# Mutating a minibinder against LptE

The target was the LPS-assembly lipoprotein LptE from a Planctomycetota bacterium, or possibly one domain of it.

Target sequence: MRLGVLLTASLLLTGCGYQAGSMMPPGVESIAVGIVENNTYFRQAEVTYTREVTRELIRRAHVDVRDRGQADAILTGRIITIPRVTLVEDRFDRLLEGGIVVRVEATLSDARTGEPIIEPFVVSRRAEFIVPRPENLQSAIDEAVRDAARDVVHRIQARSFVRER

The binder was a helical miniprotein of 85 residues.

Starting sequence: SRAEFFFILYAGIQSMSKEDKEKMKKKALELKKNKNVTLEEVKEYMKELLEIMNIDQEKFIKDFFKYFSVEEAVKLLYYIFYHLQ

Predicted starting complex, target first:
């Protein structure tokens, strides 16, 4: 009984910082997930990204996701990869650890004017494998892409907070 | 960079099924034994390998051969299968 009361009180005390409503830039109640260019060697990175961004917008940010012609803003971007490996200088014998950084350039534009609503930005996530024993390259890339997608949505929310003047 | 191509090939090969690894391993030896191997023969091998790995074949192969010769490619693929297991 006392434990149940403490849990209830804690929930009430977090109400102000707990706001689950949209924390998007002013005037942005709906977003279209636009074209993201897959400039990587990994097939379907753009599909994985788009699915995860859409999921994050709906489920975590509580933003209405609509088609381009019906949205307040359009989210576009480009996916690239950057190697973070130590190249073995003599015959590949000493490559012990390595990874690939998944980088997403993101732009959130006003659907009517085409102008950026927030400053365009970049998020990065490292796909980690332990060479010579990587477990699954595709899985590591997919997870890094999903993490980057979630970071894009989070960064939009954080920058909305800053742009409130 | 050469490091990115090496890493993708190595990590992708390590992620393949045992059956696919054995198939492609045997083919890599066949390429290594061919004293007169051609660019097209190596490209065909790489197309099959990259398809198993779900990598964009055309994009990868185009860029890969900007950094690797035919001989280097054959040596690299043989080395990954036979020395970096």

The site included a target loop carrying Y41, F42 and R43, and a largely nonpolar surface around P83, I100, F129 and L137. The binder's first helix lay along that surface, while binder residues from E51 to D63 met the loop. Every structure and binding outcome here was computed, not measured. Each variant was built on the running best, initially the starting design. Mutations always refer to the binder.

## 1. F7Y, A11Q, D63N, Y79N

Introducing F7Y, A11Q, D63N and Y79N was predicted to lower binding sharply. Binder F7 had rested against target V85, G98, G99, I100 and F129, and binder A11 against target L137. A new hydroxyl and a longer, polar side chain may have fitted these nonpolar surroundings poorly, but the variant could not be placed reliably enough to tell. It was dropped.

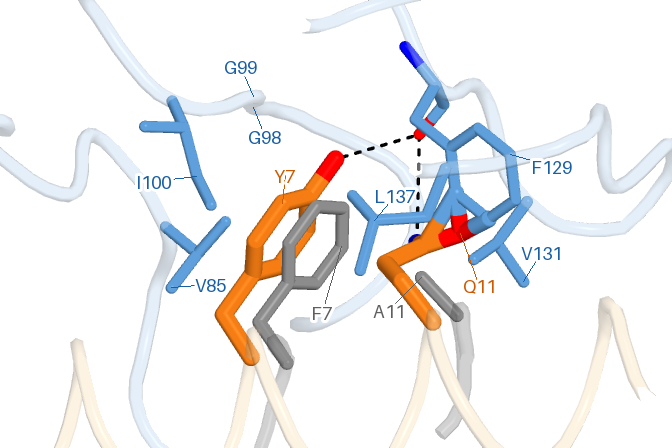
F7Y and A11Q near target I100, F129 and L137, with old side chains gray, new ones orange and target residues blue. Each close-up shows one of several predicted models, with close polar atoms joined by dashes; the text counts only contacts that most of the models share.

## 2. A3W, F60M

For A3W with F60M, predicted binding deteriorated versus the running best. Binder A3 had touched target L87, and binder F60 target Y41. Added bulk at the first position or the missing ring at the second could have been responsible, though the new arrangement was uncertain. The starting design stayed.

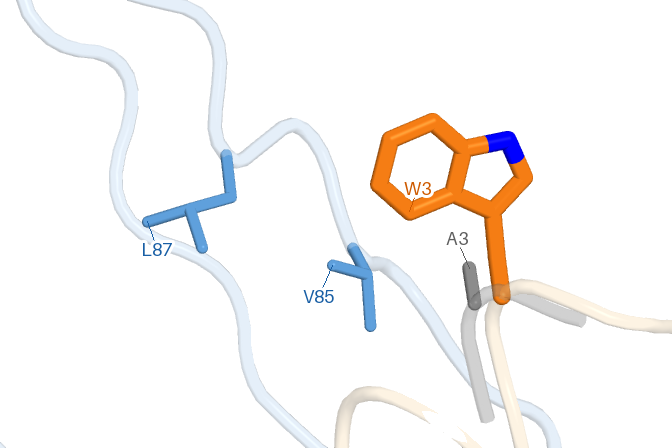
A3W near target V85 and L87.

## 3. E4Y, F6M, I55L

With E4Y, F6M and I55L in place, predicted binding rose. Binder E4 had lain against target P83. Tyrosine kept that contact, reached target Y41 and hydrogen-bonded to target T81, plausibly because its ring suited the nonpolar surface while its hydroxyl found a polar partner. Position 6 remained peripheral. Binder L55 gave up contact with target Y41 but still met F42 and hydrogen-bonded through its backbone to R43. All three mutations entered the running best, their separate contributions unknown.

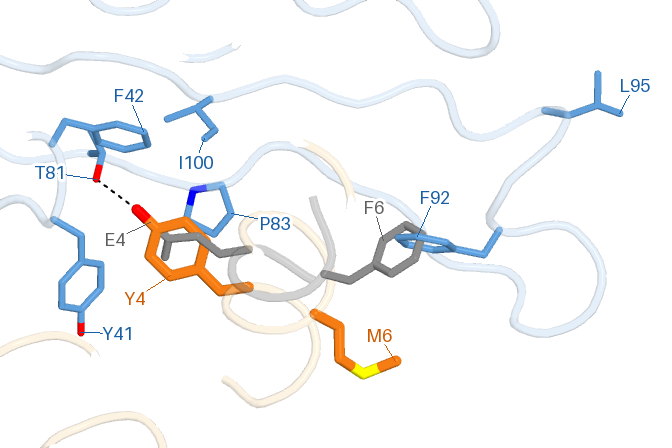
E4Y and F6M with target Y41, T81, P83 and F92.

## 4. I8W, Y10I, Q14Y, F60I

For I8W, Y10I, Q14Y and F60I, modelled binding was much lower. Binder I8 had only grazed target Y41 and L137, but tryptophan may still have been too large there. The rings of binder Y10 and F60, against target V131 and Y41 respectively, also went. No dependable complex emerged to separate these effects, and the variant was discarded.

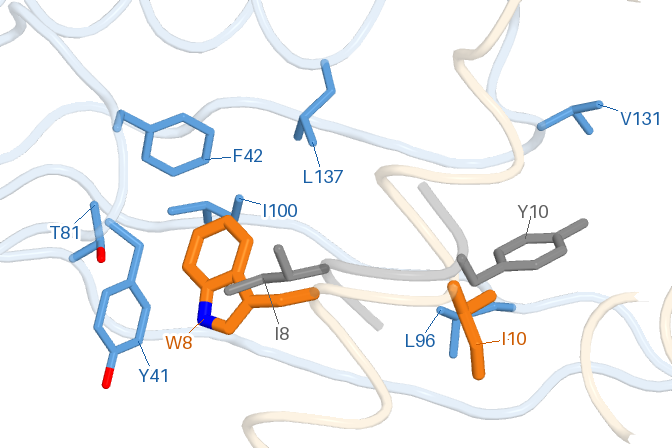
I8W and Y10I with target Y41, F42, V131 and L137.

## 5. S15D, E51D, L84T

Relative to the running best, S15D, E51D and L84T made the predicted interaction neither stronger nor weaker. Binder D15 kept serine's hydrogen bond to the backbone of target L137, lost the one to E135 and touched N136. Binder D51, though shorter than glutamate, still formed the salt bridge with target R43. Binder T84 lost only a glancing contact with target F92. The running best was unchanged.

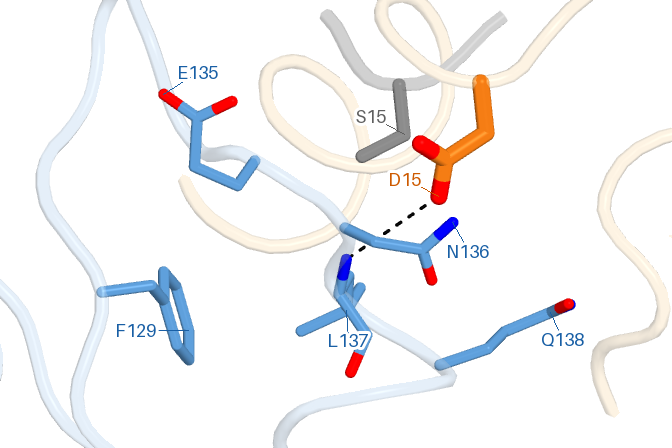
S15D beside target E135, N136 and L137.

## 6. F5W, Y10D, Q57Y, K59E

Versus the running best, F5W, Y10D, Q57Y and K59E were predicted to bind far worse. Binder F5 and K59 had both lain against target Y41, so enlarging one and reversing the other's charge may have disturbed its surroundings. The model was too uncertain to confirm this, and nothing was kept.

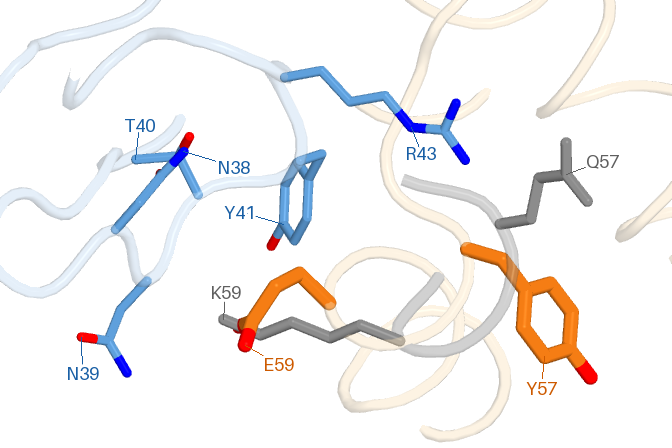
K59E and Q57Y near target T40, Y41 and R43.

## 7. A3D, F7W, Y10L, L55E

Introducing A3D, F7W, Y10L and L55E was expected to reduce binding greatly. Acids replaced binder A3 and L55, which had faced the hydrophobic target residues L87 and F42, and burying charge is usually costly. Tryptophan may also have crowded the space at position 7. The variant had no trustworthy placement and was set aside.

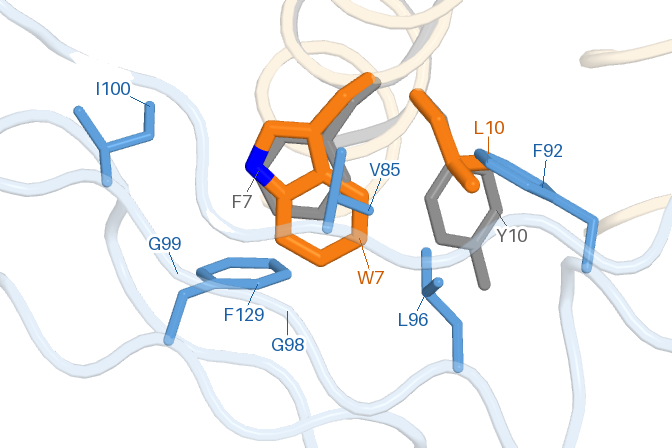
F7W and Y10L, overlaid on the earlier design's pose, with target V85, I100 and F129.

## 8. F7M, S15L, L55V, D56S

For F7M, S15L, L55V and D56S, computed binding deteriorated severely. Methionine kept position 7 hydrophobic but lacked a flat ring, while the shorter valine may have reached target F42 less well. Binder S15 also lost its hydroxyl. The new contacts could not be established, and the variant was dropped.

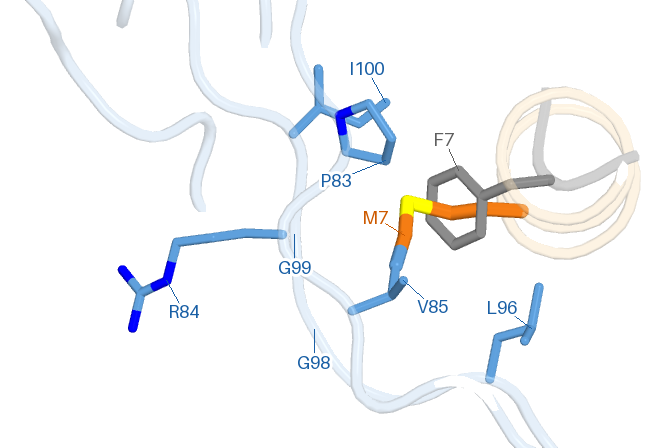
F7M near target V85, G98 and I100.

## 9. F7N, Q14L, L55V

With F7N, Q14L and L55V in place, predicted binding fell steeply. Binder Q14 had no persistent contact, making the other positions likelier causes. Asparagine offered a small polar amide where a ring had met target I100 and F129. The binding mode was unresolved, and the running best stood.

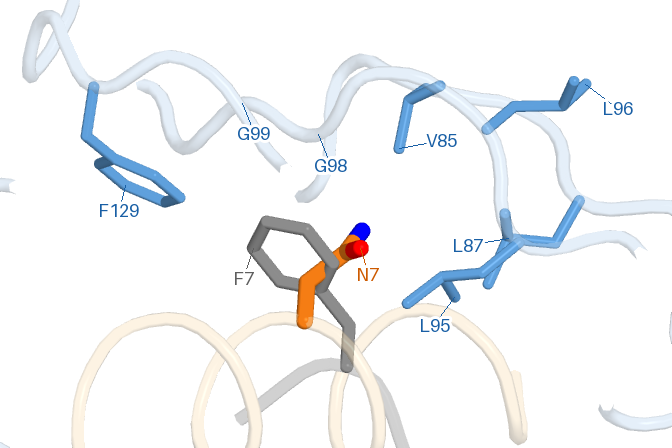
F7N near target V85, G98 and F129.

## 10. Y4L, Y10V, L55Y, D56Y

For Y4L, Y10V, L55Y and D56Y, expected binding was far lower. Leucine could not reproduce binder Y4's side-chain hydrogen bond to target T81. Two tyrosines also entered the binder loop whose backbone had bonded to target Y41 and R43, possibly crowding it. No reliable structure was obtained, and none of the mutations was retained.

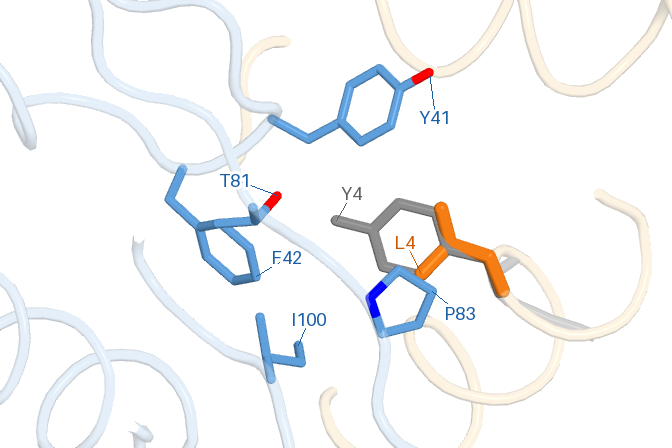
Y4L, superimposed on the earlier design's pose, with target Y41, T81 and P83.

## 11. E51Q, K59R

Relative to the running best, E51Q and K59R left the predicted interaction about as strong. Binder Q51 replaced the salt bridge to target R43 with a hydrogen bond. Binder R59 stayed against target Y41, reached N39 and bonded to the backbone of T40. Either both changes were minor or they offset each other. Neither was carried forward.

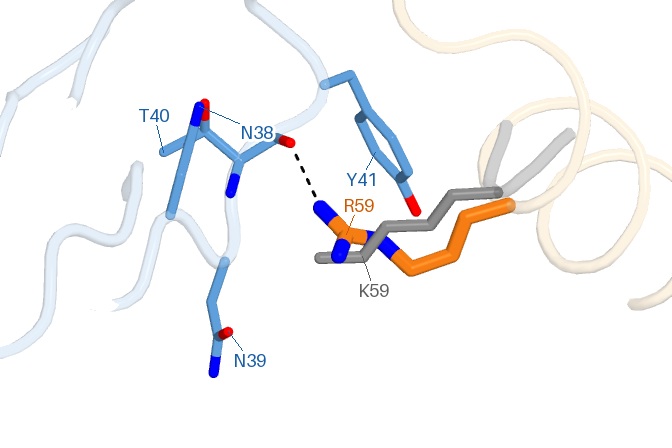
K59R beside target N39, T40 and Y41.

## 12. Y10W, Q14R, L55H

Versus the running best, Y10W, Q14R and L55H were predicted to bind worse. Binder W10 exchanged target V131 for L95 and P134, and binder R14 also reached P134. Binder H55 preserved leucine's contacts with target F42 and R43. Histidine's polarity may have been a cost, but the contacts alone did not explain the decline. The variant was discarded.

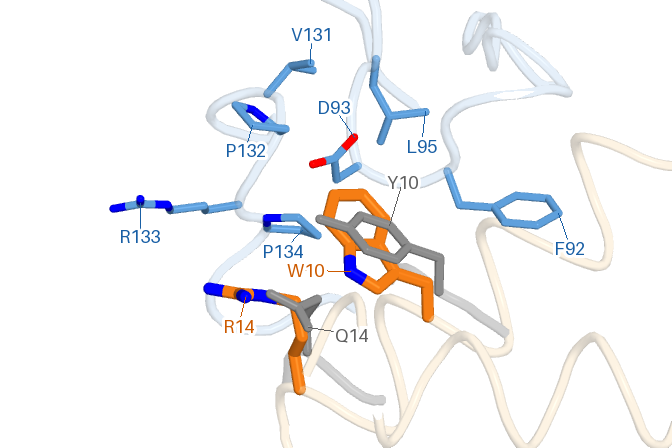
Y10W and Q14R with target L95, V131 and P134.

## 13. Y4I, F5Q, Y10H, G12P

Introducing Y4I, F5Q, Y10H and G12P was predicted to lower binding. Binder I4 kept target P83 but lost Y41 and T81, and binder Q5 traded ring packing on target Y41 for a hydrogen bond. Proline may have distorted the first helix, since binder F7 lost target G98 and binder S15 lost its bond to target L137. The running best remained.

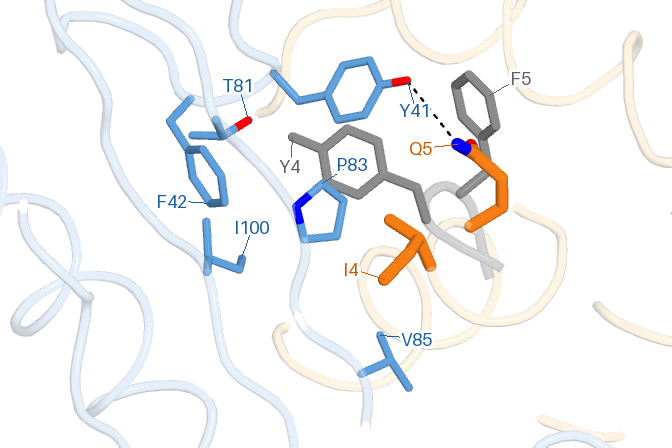
Y4I and F5Q with target Y41, T81 and P83.

## 14. A11V, L55A, F60H

For A11V, L55A and F60H, modelled binding deteriorated markedly. Binder A11 had sat against target F129 and L137, perhaps leaving little room for branched valine. The other mutations reduced the hydrophobic surface offered to target F42 and Y41. Without a credible complex these remained inferences, and the variant was dropped.

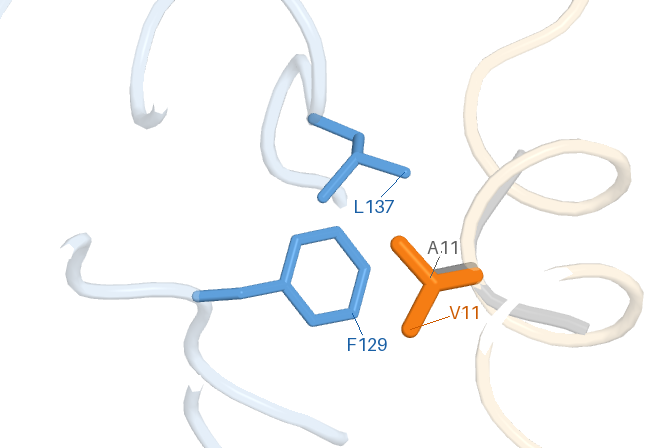
A11V, laid onto the earlier design's pose, with target F129 and L137.

## 15. F7T, I8W, Q14F

With F7T, I8W and Q14F in place, predicted binding fell a long way, and the binder's placement was uncertain. Threonine was probably too small and polar to replace binder F7 against target I100 and F129, although tryptophan at position 8 had also appeared in variant 4. Nothing was kept.

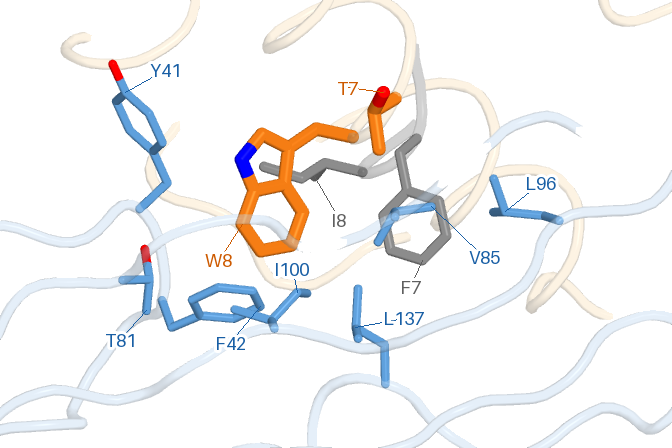
F7T and I8W with target Y41, V85, I100 and L137.

## 16. Y10N, G12Q

For Y10N and G12Q, computed binding was higher. Binder N10 gave up tyrosine's contact with target V131, and binder Q12 only brushed target L137 and Q138, so the contacts offered no clear explanation. Glutamine generally favors helices more than glycine does and may have steadied this one. Both mutations joined the running best, which suggested that losing binder Y10 had not by itself caused the earlier declines.

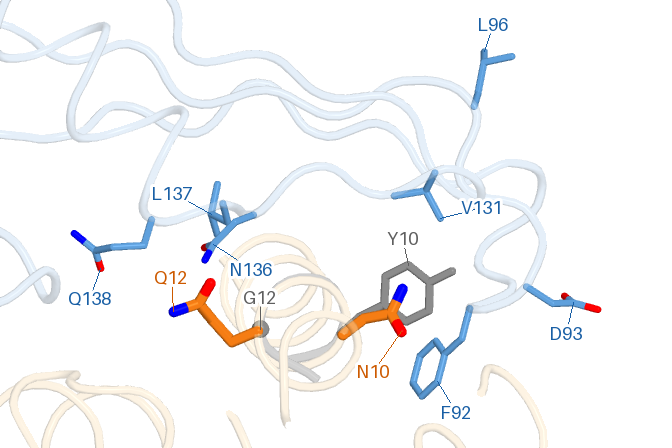
Y10N and G12Q with target V131, L137 and Q138.

## 17. K18P, E51D, K59L, Y79R

Relative to the running best, K18P, E51D, K59L and Y79R made the predicted interaction stronger. Binder L59 lost lysine's hydrogen bond to target N38 but stayed against Y41, a reasonable partner for a nonpolar side chain. Binder D51 kept the salt bridge to target R43, while binder P18 and R79 had no lasting contacts. Binder Y4 switched its hydrogen bond from target T81 to the backbone of I82 and, like binder F7, gained target R84, suggesting a small shift of the helix. All four mutations were carried forward.

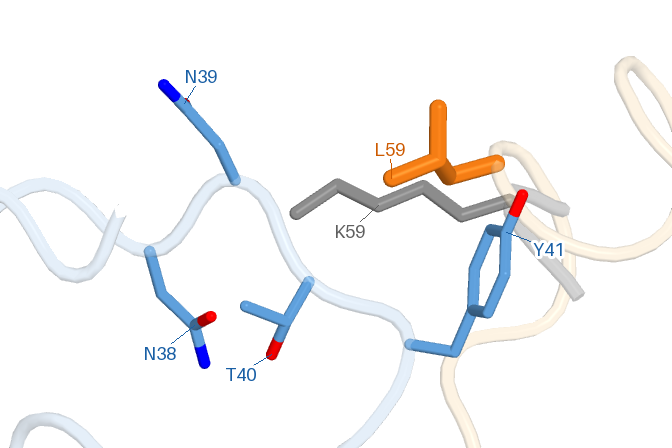
K59L beside target N38, T40 and Y41.

## 18. A3S, A11G, K35P, H83E

Versus the running best, A3S, A11G, K35P and H83E were predicted to bind better. Binder G11 lost alanine's packing against target F129 and L137, and the other three positions had little or no contact. However, binder Q12 gained a hydrogen bond to target Q138, and binder N54 a backbone bond to target R43. Removing the methyl at position 11 may have let the helix settle differently, though no variant isolated it. All four were kept.

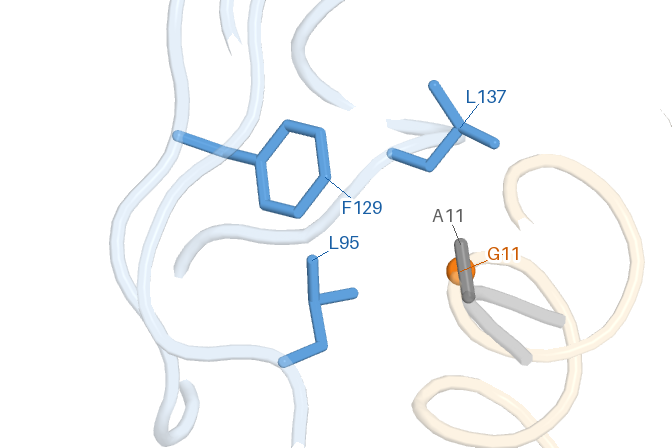
A11G near target L95, F129 and L137.

## The resulting design

Variant 18 was the best overall, combining the mutations of variants 3, 16, 17 and 18. It had a confidently modelled interface and was predicted to bind far better than the start.

Final sequence: SRSYFMFILNGQIQSMSPEDKEKMKKKALELKKNPNVTLEEVKEYMKELLDIMNLDQELFIKDFFKYFSVEEAVKLLYRIFYELQ

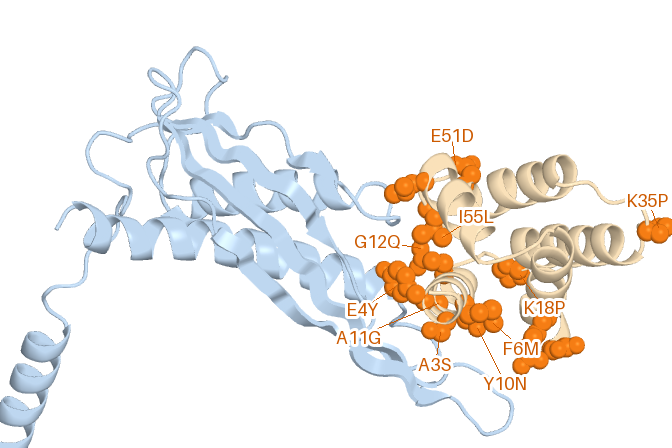
The final complex, with the target pale blue, the binder pale orange and side chains that differ from the start as orange spheres.

## What this target wants from a binder

On the first helix, the predictions favored phenylalanine at binder position 7, against target L87, I100, F129 and L137. Every variant replacing it fared far worse, though always alongside other mutations. They also favored tyrosine at binder position 4, which offered a ring to target Y41 and P83 and a hydrogen bond to the nearby backbone. A very small residue suited position 11, glutamine at 12 could bond to target Q138, and position 10 needed no ring.

Around target Y41 and F42, the predictions favored hydrophobic binder residues F5, I8, L55, L59 and F60. Polar contacts completed this patch, with binder D56 and D63 hydrogen-bonding to target Y41, and binder N54 and D51 engaging target R43. Position 51 appeared to accept either acid or glutamine. Binder R79 paired with target D93 in the final model, but its contribution was not tested separately.

With the caution that mutations always came in groups, the predictions argued against replacing binder F7, L55 or F60, enlarging positions 8 or 11, and putting proline at position 12.